# Sequence edits in a minibinder against an Hpt domain-containing protein

The target was an Hpt domain-containing protein from Achromobacter marplatensis.

Target sequence: MPHDPKVPQRGGEASRRADPGPAVPASLRRLFLDTMSSDVATLEQSLAQRDGQAAQLMLHRIRGALAMVKLTEILTRVDAFDTQVRRDGWNEHAFRMASRLMLELRAFLVQV

Starting binder sequence: QHFRLALKFAKEAVKIAIKDGNPEMAKSVLDVITESHPDGQREEVKEVIEIAKKADDPKFREIGRQAEEKLNQ

Predicted starting complex, target first:
Amino acid sequence: MPHDPKVPQRGGEASRRADPGPAVPASLRRLFLDTMSSDVATLEQSLAQRDGQAAQLMLHRIRGALAMVKLTEILTRVDAFDTQVRRDGWNEHAFRMASRLMLELRAFLVQV
Amino acid sequence: QHFRLALKFAKEAVKIAIKDGNPEMAKSVLDVITESHPDGQREEVKEVIEIAKKADDPKFREIGRQAEEKLNQ
């Protein structure tokens, strides 16, 4: 039984299995957070205004930043959505999926 | 204008990669902007490439040269 409280305190919080995907490189963390937070906020405004063209532009910029830091899992979902919206246009389903992606991006940014 | 903001990210990321001695980061950034830029922003992409081409370390200069070749395809 560990007597030393400085070892991981609650059963592996420090060892919560390394993130299965790549982390944002530490040297880029501040730049990435600042850029993404601004772009996600603009995406949120575009979706609230039902402006699909503006939302798509923001998703393109978000995709670029994700690719530059090799966040492959989120990037794949953004790419799949981009392909779908280019094919089918901005219908009600597209706006709902974009809102889900935006929420996923916000949740990810909290953990960066 | 939003792609211009992404190019500002790319520019700073290449500078950080050079400062940290991380050629893989520089290559990743340059690959993205050469493959995904709007046609009207080739000159801004070239500015980012030039940062790598002018680095002291030849590994970054070669990465910059390769990006320039890709951009010109």
């Amino acid at each position: 039984m560990p007597h030393d409280p400085k070892v991981p305190q609650r059963g592996g919080e420090a060892s919560r299995r390394a993130d299965p995907g790549p982390a944002v490189p530490a040297s880029l963390r501040r730049l990435f957070l600042d850029t993404m937070s601004s772009d996600v906020a603009t995406l949120e405004q575009s979706l609230a205004q039902r402006d699909g063209q503006a939302a798509q532009l923001m998703l393109h910029r978000i995709r670029g930043a994700l690719a530059m830091v090799k966040l492959t899992e989120i990037l794949t979902r953004v790419d799949a959505f981009d392909t779908q919206v280019r094919r089918d246009g901005w219908n009600e389903h597209a706006f709902r999926m974009a809102s889900r992606l935006m929420l996923e991006l916000r949740a990810f940014l909290v953990q960066v | 204008q939003h792609f211009r903001l992404a190019l500002k990210f790319a520019k700073e990321a290449v500078k950080i990669a050079i400062k940290d001695g991380n050629p893989e980061m520089a290559k990743s950034v340059l690959d993205v902007i050469t493959e995904s830029h709007p046609d009207g922003q080739r000159e801004e992409v070239k500015e980012v490439i030039e940062i790598a081409k002018k680095a002291d370390d030849p590994k970054f200069r070669e990465i910059g040269r390769q990006a320039e070749e890709k951009l010109n395809q």

All structures and all effects of edits were predicted by computer rather than measured.

## 1. Binder position 4

The binder was modified with leucine in place of Arg4, and its predicted affinity fell. This loop arginine had made no consistent contact with the target, and the variant could not be placed on the target with confidence. The edit removed a positive charge, but no lost contact explained the decline.

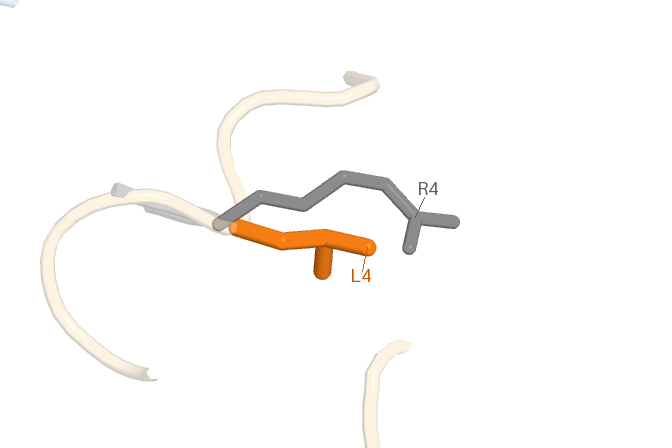
Leucine (orange) in place of binder Arg4 (gray), with no target residue, blue in other close-ups, near enough to draw. Here and below, any dashes link polar atoms that lie close in one sampled model; the discussion ignores those that don't recur across predictions.

## 2. Binder position 28

Putting tyrosine in place of Ser28 was expected to make binding weaker. From the binder's second helix, serine had hydrogen-bonded to the backbone of target Met68, whereas the variant had no reliable bound arrangement. Tyrosine also carries a hydroxyl, but its ring probably held that group too far out to make the same bond.

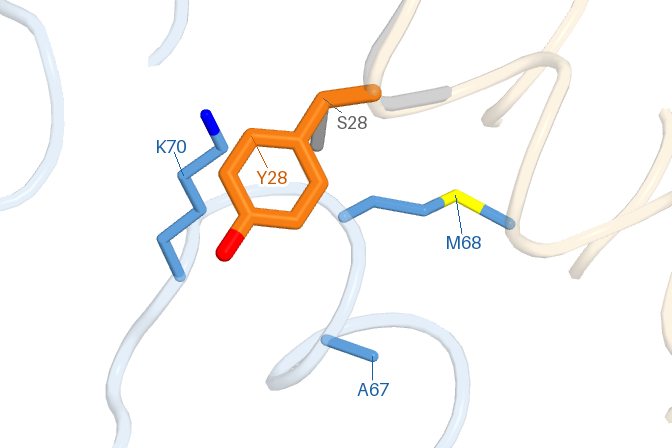
Tyrosine in place of binder Ser28, beside target Ala67, Met68 and Lys70.

## 3. Binder position 10

The variant with leucine in place of Ala10 underperformed the running best in the prediction. Alanine, in the binder's first helix, had rested against target Met68. With leucine the docking became uncertain, which suggested that a space suited to a methyl group could not take a larger side chain.

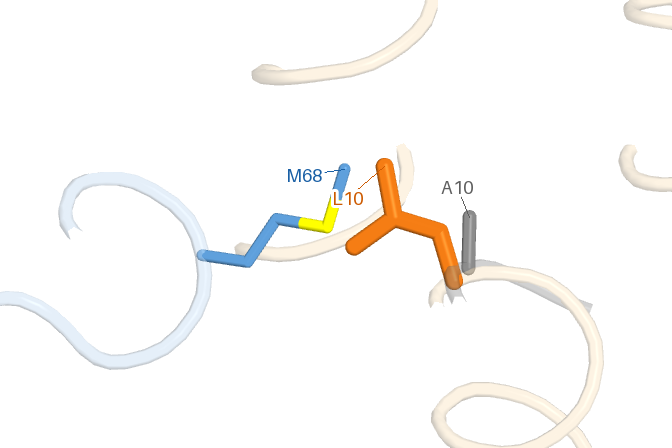
Leucine in place of binder Ala10, beside target Met68.

## 4. Binder position 2

Leucine in place of His2 left the binder's modelled hold on the target looser. The loop histidine had lain against target Leu57, Met58 and Arg61 and formed hydrogen bonds with Arg61. No dependable complex emerged for the variant. Leucine's side chain cannot hydrogen-bond, which may have been the cost. The starting design remained the running best.

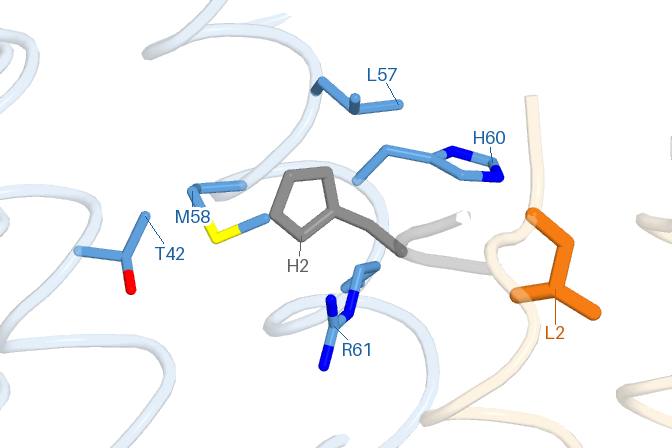
Leucine in place of binder His2, with target Leu57, Met58, His60 and Arg61.

## 5. Binder position 38

With alanine in place of Pro38, the binder's predicted affinity rose sharply. Neither residue at this loop position kept in contact with the target, and the changes appeared elsewhere. Binder Phe3 gained packing against target His60 and Arg63, and binder Ser28 against target Lys70. Meanwhile, binder His2 lost its packing with target Leu57, as did binder Leu5 with target Arg61.

Proline restricts the backbone, so replacing it may have let the binder settle differently against the target. This variant became the running best, and Ala38 was carried forward.

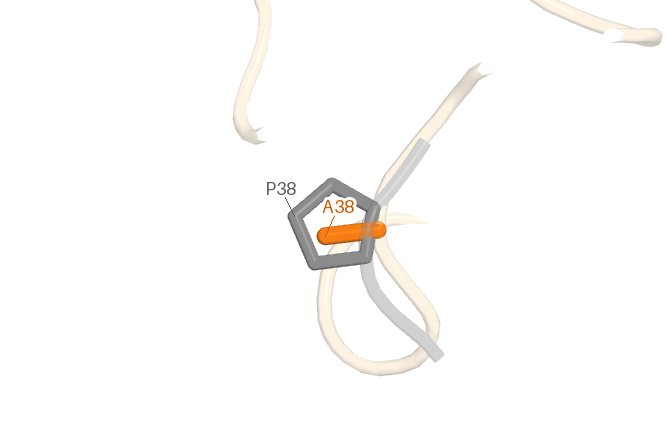
Alanine in place of binder Pro38, with no target residue near enough to draw.

## 6. Binder position 33

Introducing tyrosine in place of Ile33 was expected to weaken binding greatly. The isoleucine, in the second helix, had only grazed target Met68, and the variant's position on the target was uncertain. A large ring with a polar tip may have crowded that methionine or disturbed the binder's own packing.

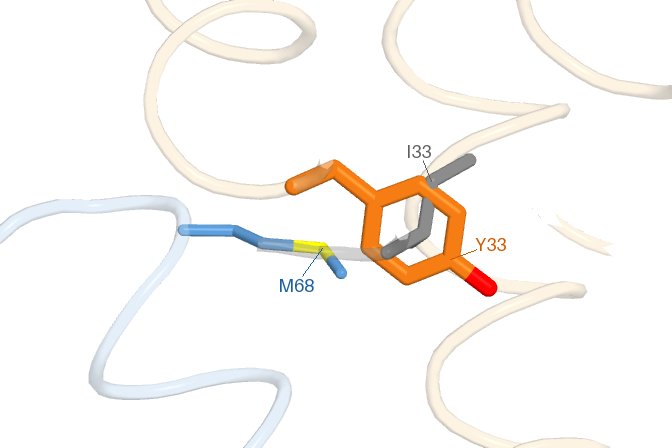
Tyrosine in place of binder Ile33, beside target Met68.

## 7. Binder position 29

Set against the running best, the variant with threonine in place of Val29 was predicted to perform far worse. Valine had pressed against target Met68 from the second helix, and no convincing complex was found without it. Threonine has nearly the same shape but trades a methyl for a hydroxyl, so the site appeared to need nonpolar chemistry as well as a good fit.

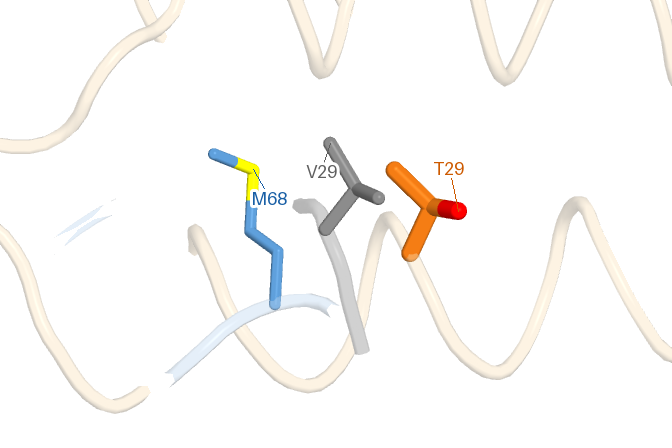
Threonine in place of binder Val29, beside target Met68.

## 8. Binder position 9

Asparagine in place of Phe9 left the computed hold on the target much looser. From the first helix, the ring had covered a broad patch formed by target Leu31, Phe32, Thr35, Ala65, Met68 and Val69. The variant could not be docked reliably. Asparagine was probably both too small and too polar for this largely hydrophobic surface.

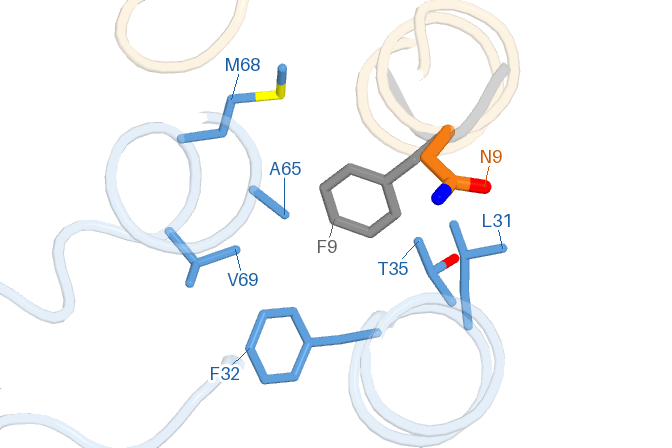
Asparagine in place of binder Phe9, among target Leu31, Phe32, Thr35, Ala65, Met68 and Val69.

## 9. Binder position 13

The binder received isoleucine in place of Ala13, and its predicted affinity fell steeply. This first-helix alanine had brushed target Leu28 and Leu31, while the variant found no well-defined place on the target. Light contact need not mean spare room: a bulky, branched side chain may have wedged the surfaces apart despite its matching hydrophobic character.

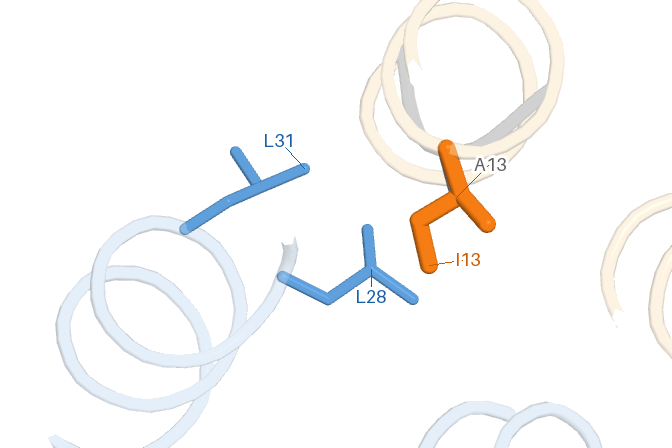
Isoleucine in place of binder Ala13, beside target Leu28 and Leu31.

## 10. Binder position 9

Putting leucine in place of Phe9 was expected to make binding far weaker. Phenylalanine had spanned the patch around target Phe32 and Met68, and leucine gave no trustworthy bound structure. Taken with the asparagine variant, this suggested that hydrophobicity alone was insufficient and that the ring's size and flat shape mattered.

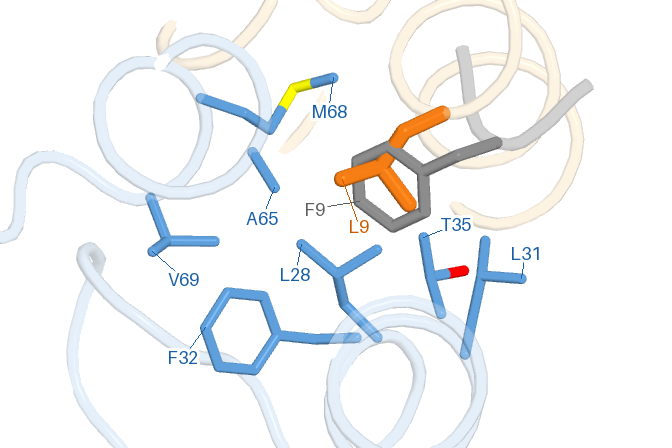
Leucine in place of binder Phe9, among target residues including Leu31, Phe32, Met68 and Val69.

## 11. Binder position 5

The variant with methionine in place of Leu5 fell far short of the running best in the prediction. The loop leucine had only skimmed target Arg61 and Gly64, whereas methionine packed against Gly64. That closer contact did not explain the decline, though leucine's branched shape may have supported the loop better than a flexible chain.

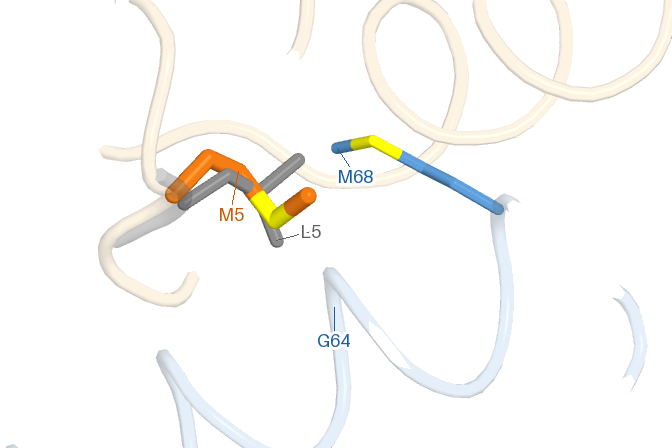
Methionine in place of binder Leu5, beside target Gly64 and Met68.

## 12. Binder position 5

Glutamate in place of Leu5 loosened the binder's modelled hold greatly. Leucine's light contacts with target Arg61 and Gly64 gave way to an uncertain docking. Glutamate can pair with arginine, but a nearby opposite charge evidently did not make up for losing leucine's shape and nonpolar surface.

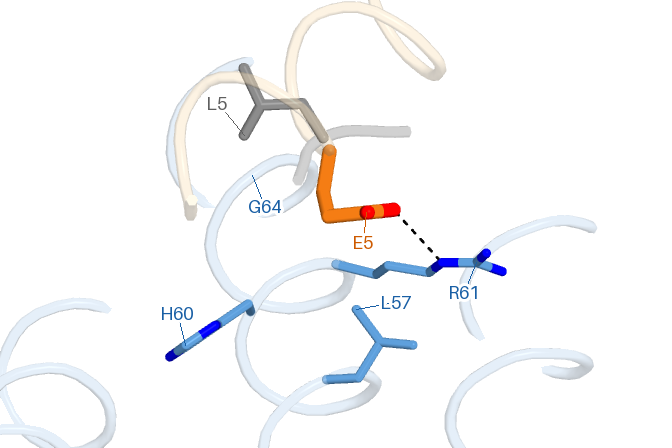
Glutamate in place of binder Leu5, with target Leu57, His60, Arg61 and Gly64.

## 13. Binder position 17

The binder was modified with leucine in place of Ala17, and its predicted affinity rose. Alanine, in the first helix, had made no lasting contact with the target, but leucine reached target Leu28. Binder Met25 stopped packing against that same residue. The new pairing of two leucines plausibly covered this hydrophobic spot better. The variant became the running best, carrying Leu17 forward with Ala38.

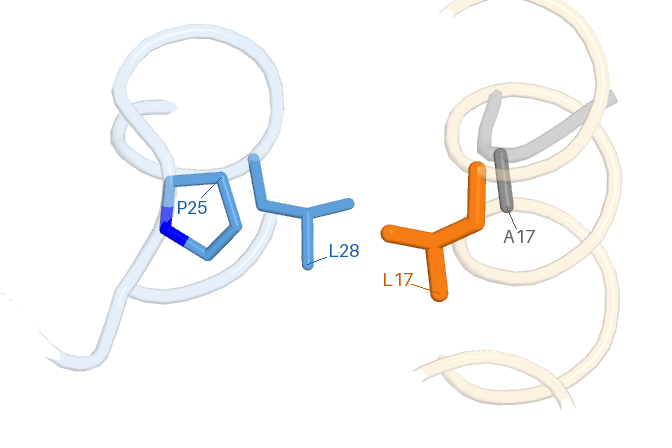
Leucine in place of binder Ala17, beside target Pro25 and Leu28.

## 14. Binder position 5

Introducing phenylalanine in place of Leu5 was expected to make binding weaker. In the running best, leucine lightly touched target Arg61, Gly64 and Met68, and the ring packed more fully against Gly64 and Met68. As with methionine, added contact brought no benefit, perhaps because the loop was best arranged around leucine.

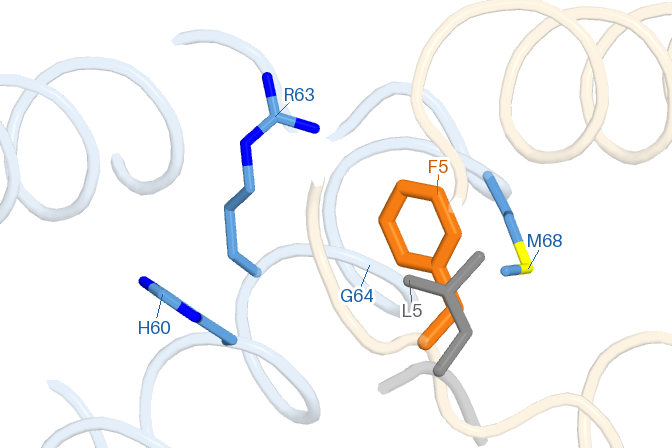
Phenylalanine in place of binder Leu5, with target His60, Arg63, Gly64 and Met68.

## 15. Binder position 20

Compared with the running best, the variant with asparagine in place of Asp20 was computed to do far worse. Aspartate, in the first helix, had hydrogen-bonded to target Ser27, while asparagine merely lay against it. Binder Ser28 also lost its hydrogen bond to the backbone of target Ala67. A charged carboxylate generally accepts hydrogen bonds more strongly than a neutral amide, so aspartate may have helped keep the wider interface aligned.

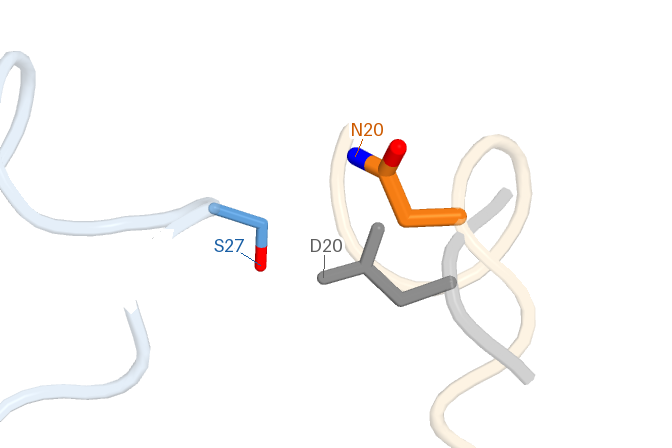
Asparagine in place of binder Asp20, beside target Ser27.

## 16. Binder position 13

Lysine in place of Ala13 left the predicted hold on the target much looser. Alanine had sat just within reach of target Leu28 and Leu31, and the variant could not be positioned with confidence. A charge was probably unwelcome beside these leucines, but the similar result with isoleucine pointed to size as the shared problem.

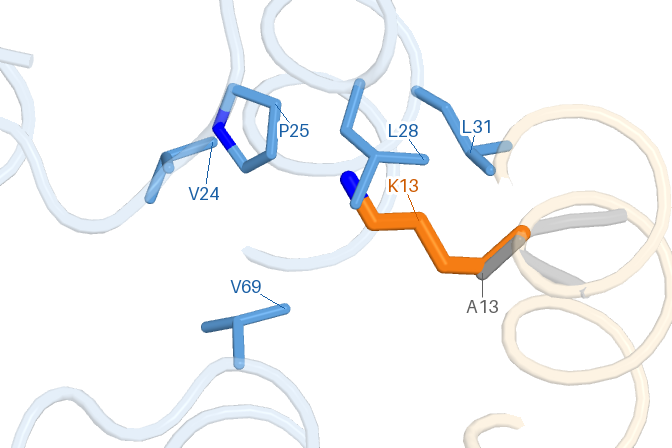
Lysine in place of binder Ala13, with target Val24, Pro25, Leu28, Leu31 and Val69.

## The final design and what the target favored

The best design overall was variant 13, with alanine in place of Pro38 and leucine in place of Ala17. It was predicted to bind far better than the starting design, and its interface was modelled with confidence.

Final binder sequence: QHFRLALKFAKEAVKILIKDGNPEMAKSVLDVITESHADGQREEVKEVIEIAKKADDPKFREIGRQAEEKLNQ

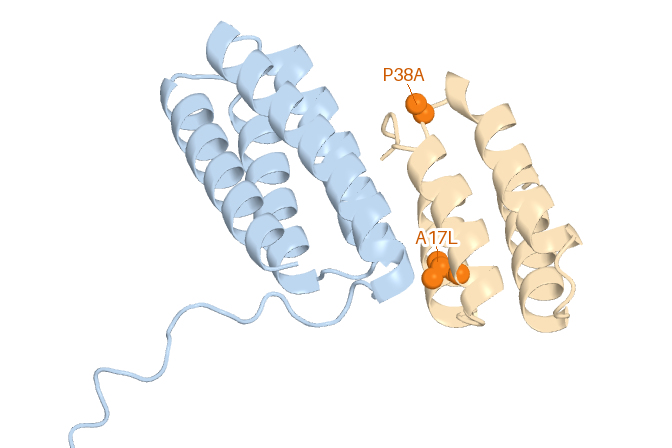
The final complex, with the target in pale blue, the binder in pale orange, and binder Leu17 and Ala38 as orange spheres.

The predictions favored a hydrophobic center, with an aromatic ring at binder position 9 spanning the patch around target Phe32 and Met68. Binder Ala10, Val29, Val32 and Ile33 surrounded that methionine with aliphatic side chains, while binder Ile16 and Leu17 covered target Leu28. Short polar side chains added hydrogen bonds, from binder Asp20 to target Ser27 and from binder Ser28 to the backbone of target Ala67 and Met68. Binder Gln1, Phe3 and Arg4 extended the interface to target Arg86, His60 and Leu57, respectively.

In the binder's loops, the predictions favored leucine at position 5 and alanine over proline at 38, although neither made much direct contact. They argued against leucine at 2 or 4, at least in the starting design. In the helices, they favored avoiding extra bulk at 10, 13, 28 and 33, a smaller side chain at 9, a hydroxyl at 29, and loss of the carboxylate at 20.